Engineer: Which surface of the target, a bacterial protein of the LprI lysozyme inhibitor family, does this nanobody cover?

Analyst: A mostly helical face with some strand alongside, mixing hydrophobic and charged side chains. All the structures and binding outcomes here come from computation, not measurement.

Engineer: The target sequence is: MFAQSDKSLNQTYGELRKQLPAAQQAVLKQSQLAWIKQRDSQCAREEADGYFVNLDCAVSLTDSRLEVLKERLRECASTGCEASKLGQ

The starting nanobody is: QVQLVESGGGLVQAGGSLRLSCAASGSIDYILRMGWYRQAPGKQRELVAAIYSAGFTTYADSVKGRFTISRDNAKNTVYLQMNSLKPGDTAVYYCNLLAFSDDSLEDYWGQGTQVTVSS

This is the structural model for those sequences.
Amino acid sequence: MFAQSDKSLNQTYGELRKQLPAAQQAVLKQSQLAWIKQRDSQCAREEADGYFVNLDCAVSLTDSRLEVLKERLRECASTGCEASKLGQ
Amino acid sequence: QVQLVESGGGLVQAGGSLRLSCAASGSIDYILRMGWYRQAPGKQRELVAAIYSAGFTTYADSVKGRFTISRDNAKNTVYLQMNSLKPGDTAVYYCNLLAFSDDSLEDYWGQGTQVTVSS
């Protein structure tokens, strides 16, 4: 589940990046990196005797982000890429 | 540029152990996944183990219970502890890194390290 969700997200990120001029690619990267750090923080915790990962949390957040990026892609293919939305 | 330095391969008798290391250096903003693949002569490269930035790990069925992947995020280094080695584990082992470098998300590959398990 997580490996498949991760693969789909990274593929969609790559597709979206290709639709953007260089300046907007940097904005998208910053947004994606911030999101990844947030997901990892929300879905993992350090315990006294180990590092714990909530798999359902990680899959759910990853699938939700995938839909956001798919929406940005659909906009690029129709009305044009919305630069102001790439930072979300 | 991103550079991957692999170490720890070699020749070992069946039942023995090896520990592989792969250190990543260069312009790395964030590592999403680190892992090990292997390729035996005449076979396709196959995933052995991976560890994701979220901490999730995955293993090939053939190595579960024998191999353990781990990482040191401060050193951008991934390890593969290989116990109870079998002749069928003989292969070139490749380190793989999925990371942001500059403005792109890319896969990076090491040059490979030979692991040979004698019967």
């Amino acid at each position: 589940m997580f490996a498949q969700s991760d693969k789909s997200l990274n593929q969609t990120y790559g597709e979206l990046r290709k639709q953007l001029p260089a300046a907007q690619q940097a904005v998208l990267k910053q947004s994606q990196l911030a999101w990844i750090k947030q997901r990892d923080s929300q879905c993992a915790r350090e315990e006294a005797d180990g590092y714990f990962v909530n798999l359902d949390c990680a899959v759910s957040l990853t699938d939700s982000r995938l839909e956001v990026l798919k929406e940005r892609l659909r906009e690029c293919a129709s009305t044009g890429c919305e630069a102001s939305k790439l930072g979300q | 540029q991103v550079q991957l330095v692999e170490s720890g391969g070699g020749l070992v008798q069946a039942g023995g152990s090896l520990r592989l290391s792969c250190a990543a250096s260069g312009s790395i903003d964030y590592i999403l996944r680190m892992g090990w693949y292997r390729q035996a002569p005449g076979k396709q490269r196959e995933l052995v183990a991976a560890i994701y930035s979220a901490g999730f790990t995955t293993y090939a069925d053939s190595v579960k219970g024998r191999f353990t992947i781990s990482r040191d995020n401060a050193k951008n280094t991934v390890y593969l502890q290989m116990n109870s080695l079998k002749p069928g584990d003989t292969a070139v082992y490749y380190c793989n890194l999925l990371a942001f470098s500059d403005d792109s998300l890319e896969d990076y590959w090491g040059q490979g390290t030979q692991v040979t398990v004698s019967s």

Analyst: Numbering runs sequentially along each chain, with no antibody scheme. Each variant is compared with the parent, the best design so far, which changes only when a variant improves on it.

Engineer: The binder's Phe100, in CDR3, lies against the target's Tyr13, Lys29, Gln32, Leu33 and Ile36. Would F100I hurt binding?

Analyst: Yes, it's predicted to hurt. No reliable binding pose emerges. Isoleucine is hydrophobic too, but probably cannot cover this patch as a flat ring does.

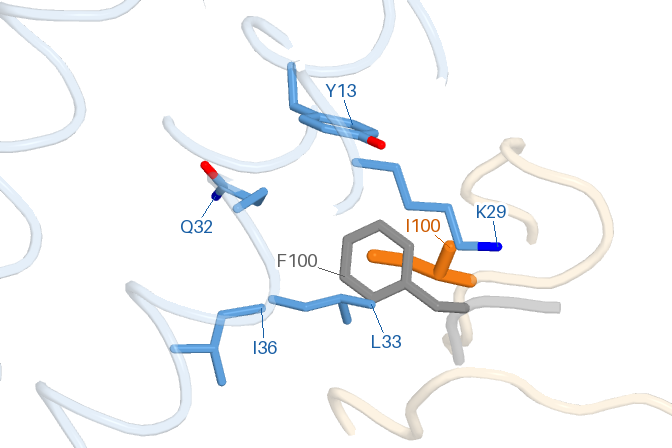
F100I by the target's Tyr13, Lys29, Leu33 and Ile36, with the old side chain gray, the new one orange and target residues blue. The close-ups each come from a single predicted structure, whose polar contacts are dashed; the text counts only contacts that most of the models share.

Engineer: Ser53, in the binder's CDR2, hydrogen-bonds to the target's Asp40. Would S53A make the binder better?

Analyst: Probably not; predicted binding looks worse. The binder's placement becomes uncertain, plausibly because alanine has no hydroxyl to offer that carboxylate.

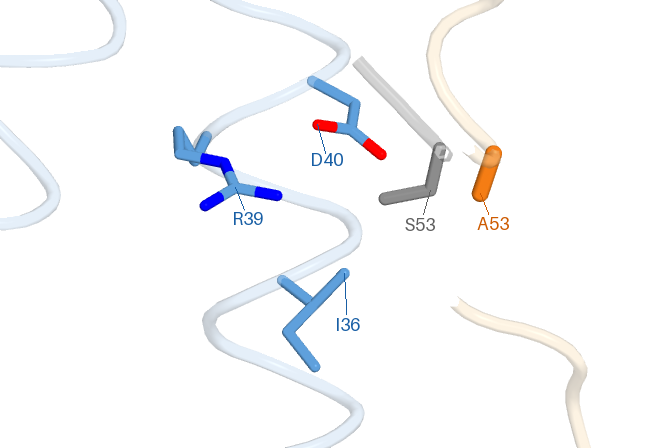
S53A beside the target's Ile36, Arg39 and Asp40.

Engineer: The backbone of Asp103, in CDR3, hydrogen-bonds to the target's Arg17. Does D103I leave binding intact?

Analyst: Yes, it's predicted to be essentially untouched. Isoleucine rests against the target's Gln25 instead, so the acid seems dispensable. With no gain, the parent keeps Asp103.

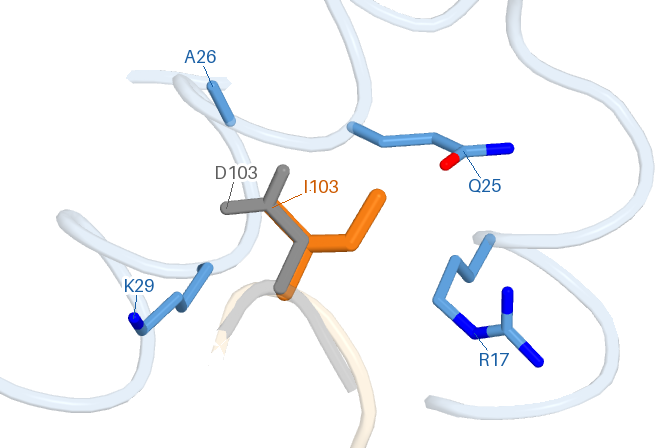
D103I near the target's Arg17, Gln25 and Lys29.

Engineer: Tyr52, in CDR2, covers the target's Phe2, Ala3 and Asp6. Would the Y52E variant bind less well than the parent?

Analyst: Yes, less well by prediction, and with no dependable pose. Glutamate gives up the aromatic surface and brings negative charge near Asp6; either could be responsible.

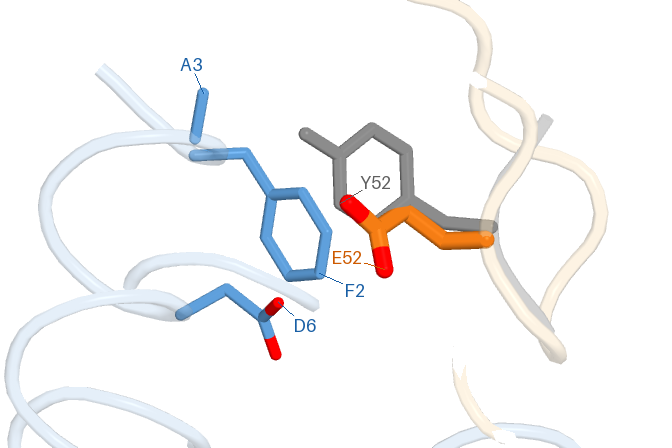
Y52E with the target's Phe2, Ala3 and Asp6.

Engineer: Back at the binder's Phe100, on the patch around the target's Leu33 and Ile36, would F100Y hurt?

Analyst: Yes, it's expected to. The complex can't be modelled with confidence. The added hydroxyl may lack room or a partner; together with isoleucine, this suggests the site wants a plain aromatic ring.

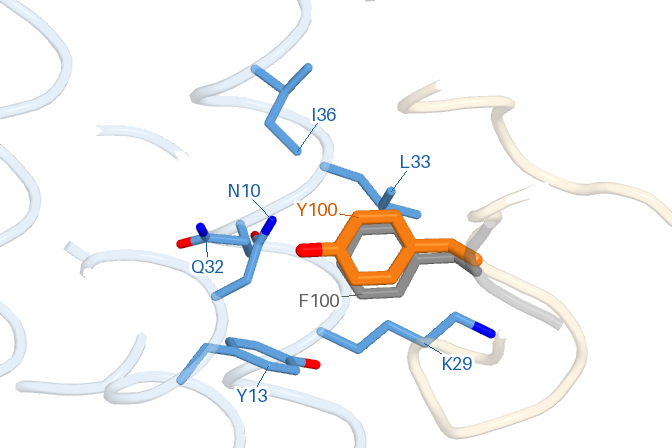
F100Y among the target's Asn10, Tyr13, Gln32, Leu33 and Ile36.

Engineer: Leu32, in CDR1, contacts the target's Ile36. Would L32S improve the binder?

Analyst: Probably not; it computes as worse, without a trustworthy pose. Small, polar serine likely leaves Ile36 poorly covered.

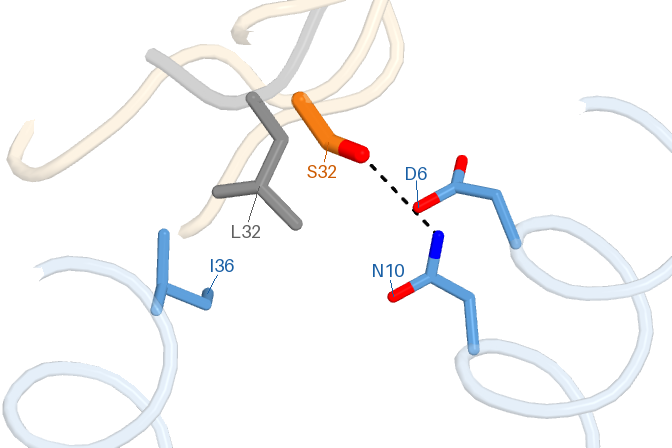
L32S near the target's Asp6, Asn10 and Ile36.

Engineer: Does L32F, putting a ring where that leucine meets Ile36, leave binding intact?

Analyst: No, it's predicted to impair binding, and the pose is again uncertain. Since serine also loses, fit seems to matter as well as hydrophobicity.

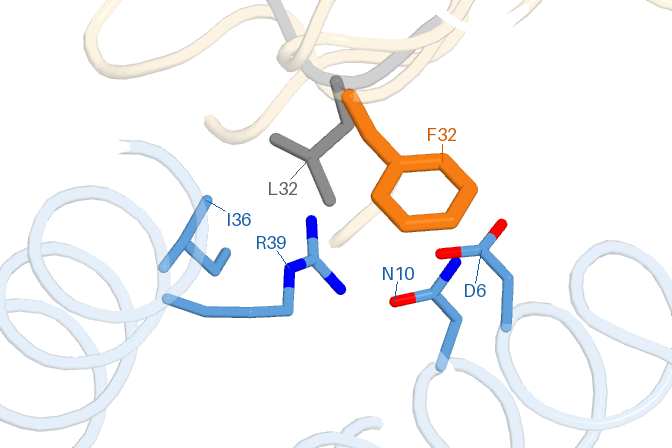
L32F laid onto the parent's pose, by the target's Asp6, Asn10, Ile36 and Arg39.

Engineer: Ala54, in CDR2, only grazes the target's Asp40, Ala44, Tyr51 and Val53. Would the A54K variant bind less well?

Analyst: Yes, the prediction is weaker binding, with no settled pose. Despite the nearby acid, a long, charged side chain may not fit this partly hydrophobic spot.

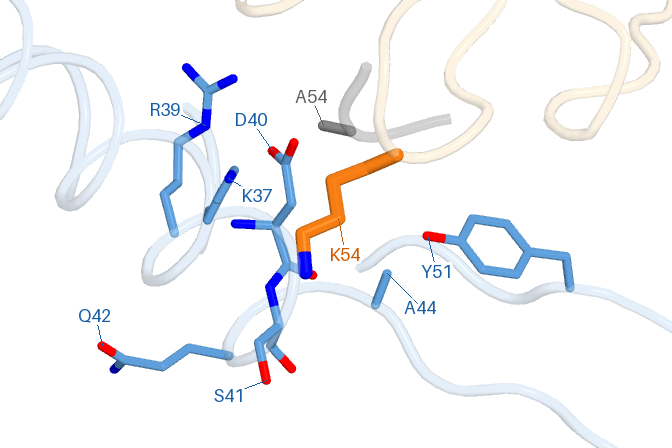
A54K laid onto the parent's pose, near the target's Asp40, Ala44 and Tyr51.

Engineer: Leu98, in CDR3, just brushes the target's Asn10. Would L98F hurt how the binder sticks?

Analyst: No, it should help, according to the prediction. The ring makes fuller contact with Asn10, probably filling space that leucine leaves open. Elsewhere, the binder's Arg71 and the backbone of its Ser53 gain hydrogen bonds to the target's Tyr51. This variant becomes the parent.

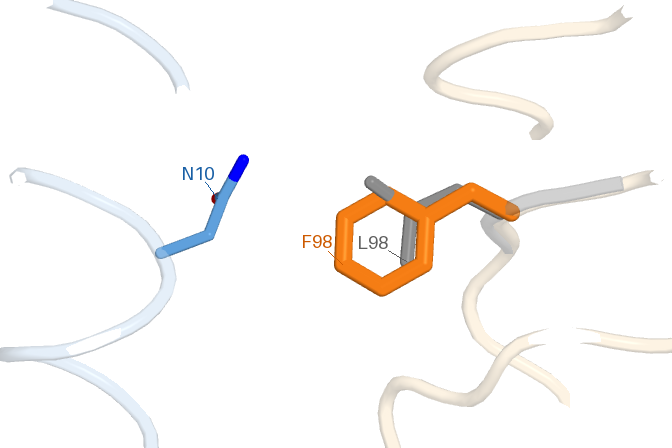
L98F next to the target's Asn10.

Engineer: In this parent, Ser104 of CDR3 hardly reaches the target's Arg17. Would S104D make the binder better?

Analyst: Probably, yes, and by a large predicted margin. Aspartate forms a salt bridge with Arg17, hydrogen-bonds to the target's Tyr13, and nestles against both and Lys29. An acid between two basic residues is the likely explanation. The binder's backbone bond to Lys29 also shifts from Asp102 to Ser101, and among other adjustments its Ala54 meets the target's Phe2. The new parent carries L98F and S104D.

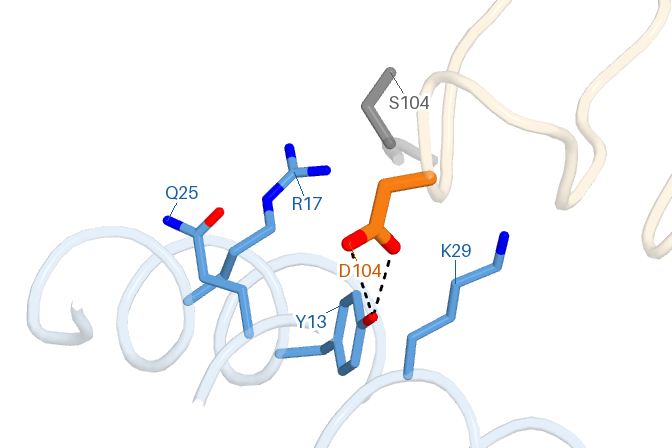
S104D among the target's Tyr13, Arg17, Gln25 and Lys29.

Engineer: Given that backbone bond from the binder's Ser101 to the target's Lys29, does S101E leave binding intact?

Analyst: No, predicted binding is badly impaired. Glutamate finds no lasting contact, the Lys29 bond returns to Asp102, and Asp104 loses its hold on the target's Tyr13. Another acid in this already acidic loop may disturb its shape.

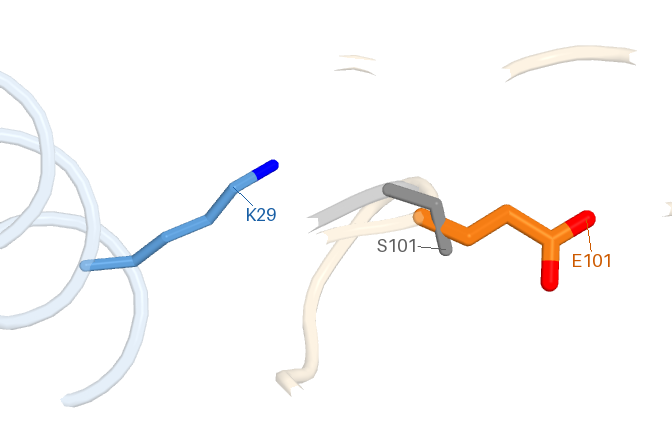
S101E by the target's Lys29.

Engineer: The binder's Asp104 engages the target's Tyr13, Arg17 and Lys29. Would the D104T variant bind less well than the parent?

Analyst: Yes, far less well in the prediction. Threonine only skims Arg17, and Ser101 loses its bond to Lys29. Serine and threonine both trail aspartate, which suggests a hydroxyl cannot replace the carboxylate.

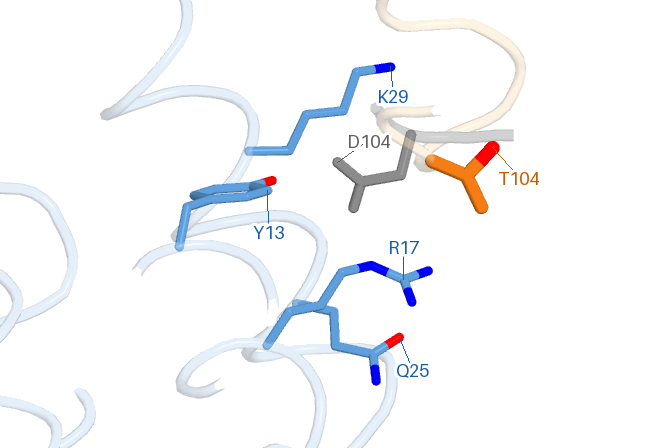
D104T with the target's Tyr13, Arg17, Gln25 and Lys29.

Engineer: Phe56, in CDR2, leans on the target's Phe2 and Leu55. Would F56V hurt?

Analyst: No, likely no real effect on predicted binding. Valine still meets Phe2 and trades Leu55 for the target's Val53, so a smaller hydrophobic group seems sufficient. The parent keeps Phe56.

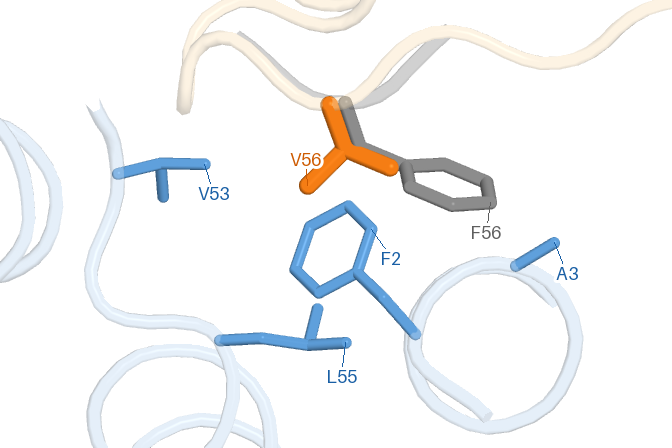
F56V near the target's Phe2, Val53 and Leu55.

Engineer: The binder's Ala54 now touches the target's Phe2. Would A54I make the binder better?

Analyst: Probably, yes; predicted binding improves. Isoleucine fits against the target's Phe2, Asp40, Cys43 and Val53, and its backbone hydrogen-bonds to Tyr51. It seems to fill a hollow too large for alanine. A54I joins L98F and S104D in the parent.

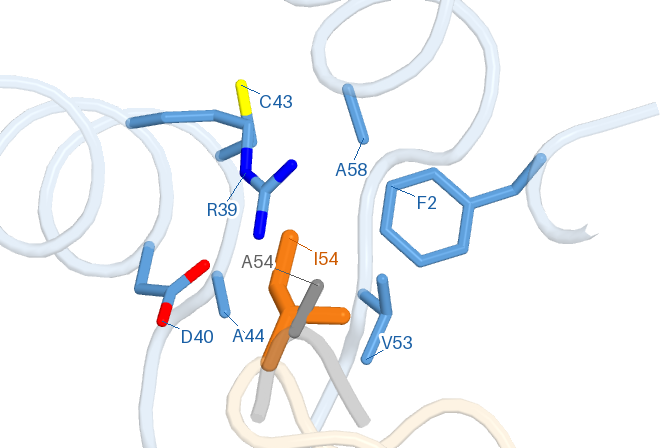
A54I among the target's Phe2, Asp40, Cys43 and Val53.

Engineer: Does I54V, shortening the side chain that meets Phe2, Asp40, Cys43 and Val53, leave binding intact?

Analyst: Yes, essentially untouched as modelled. Valine loses Cys43 but keeps the rest, including the backbone bond, so a compact branched group appears to be enough. Ile54 stays.

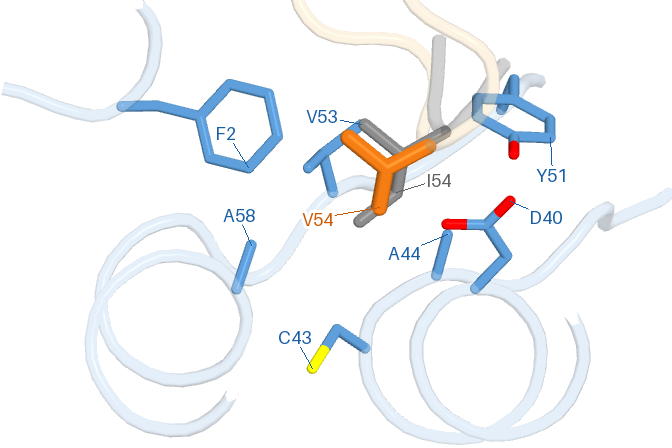
I54V by the target's Phe2, Asp40, Cys43, Tyr51 and Val53.

Engineer: Would the I54R variant, replacing that isoleucine beside the target's Phe2 and Asp40, bind less well?

Analyst: Yes, it's expected to bind far less well. Arginine lies against the target's Ala44 and Tyr51 instead, with no salt bridge to Asp40, and the binder's Tyr52 loses Ala3 and Asp6. Like lysine, it is probably too long and polar for the hollow.

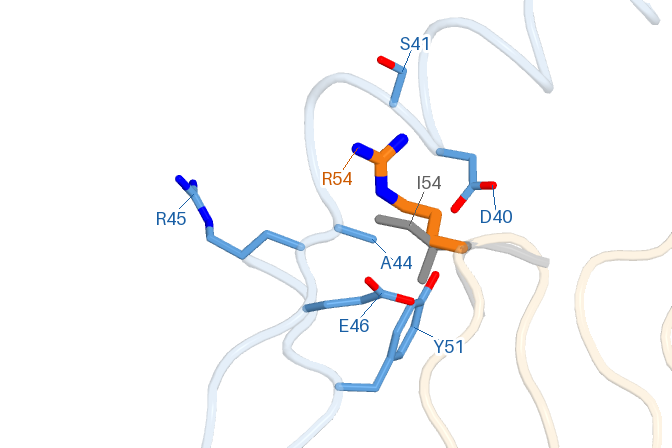
I54R with the parent laid onto the variant's pose, near the target's Asp40, Ala44 and Tyr51.

Engineer: The binder's Leu32 still contacts the target's Ile36. Would L32F hurt in the current parent?

Analyst: Yes, it's predicted to hurt a great deal. The ring reaches the target's Asn10 as well as Ile36, but the binder's Ser53 loses its bond to Asp40, and Ile54 loses Cys43 and its bond to Tyr51. The extra bulk seems to nudge CDR2 out of place.

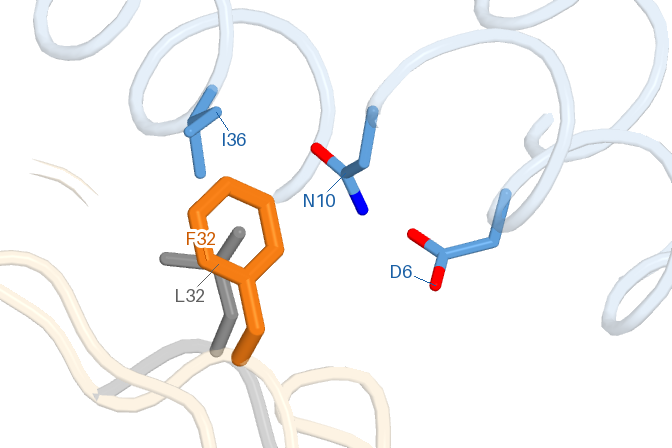
L32F beside the target's Asp6, Asn10 and Ile36.

Engineer: Would F56M, where the binder's ring meets the target's Phe2 and Leu55, make the binder better?

Analyst: Probably not; predicted binding looks unchanged. Methionine keeps both contacts, again suggesting that no ring is needed here. Phe56 remains.

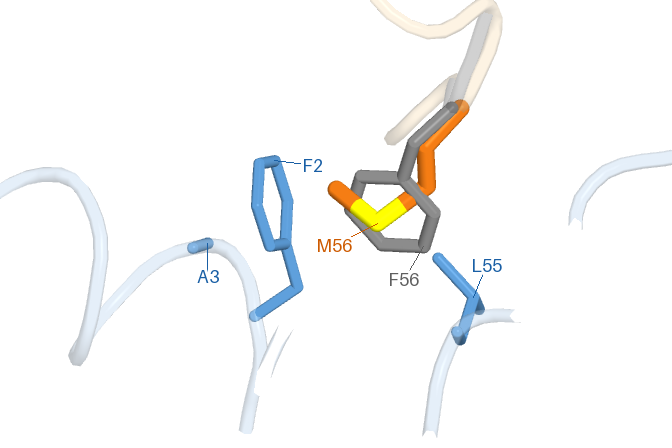
F56M with the target's Phe2, Ala3 and Leu55.

Engineer: The binder's Ile54 sits against the target's Phe2, Asp40, Cys43 and Val53. Does I54Y leave binding intact?

Analyst: No, it severely impairs predicted binding. Tyrosine keeps the backbone bond to Tyr51 and trades Cys43 for the target's Ala44 and Ala58, but the binder's Tyr52 loses Ala3 and Asp6. The ring probably overfills the hollow, gaining contacts at its neighbor's expense.

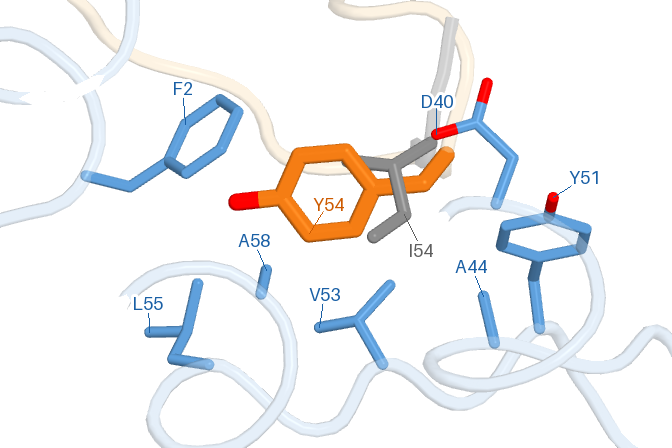
I54Y among the target's Phe2, Asp40, Ala44, Val53 and Ala58.

Engineer: Which design is best overall?

Analyst: The one carrying A54I, L98F and S104D. It has a confidently modelled interface and is predicted to bind far better than the start. Its sequence is: QVQLVESGGGLVQAGGSLRLSCAASGSIDYILRMGWYRQAPGKQRELVAAIYSIGFTTYADSVKGRFTISRDNAKNTVYLQMNSLKPGDTAVYYCNLFAFSDDDLEDYWGQGTQVTVSS

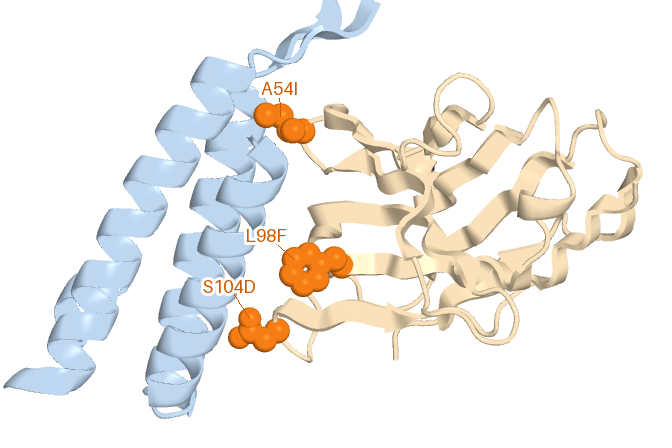
The final complex, with the target pale blue, the binder pale orange and the side chains that differ from the start as orange spheres.

Engineer: So what does this target want from a binder?

Analyst: In CDR3, the predictions favor phenylalanine at 100 on the patch around the target's Leu33 and Ile36, phenylalanine at 98 against Asn10, and aspartate at 104 to pair with Arg17 and Tyr13. In CDR1, they favor leucine at 32 against Ile36; the binder's Asp29 and Tyr30 also sit in the interface, but no variant probes them. In CDR2, they favor tyrosine at 52 over the target's Phe2, serine at 53 for Asp40, and isoleucine or valine at 54. Position 56 accepts several hydrophobic side chains, and 103 tolerates losing its acid.

They disfavor long basic or bulky aromatic residues at binder position 54, serine or phenylalanine at 32, isoleucine or tyrosine at 100, glutamate at 52 or 101, and giving up the hydroxyl at 53 or the acid at 104.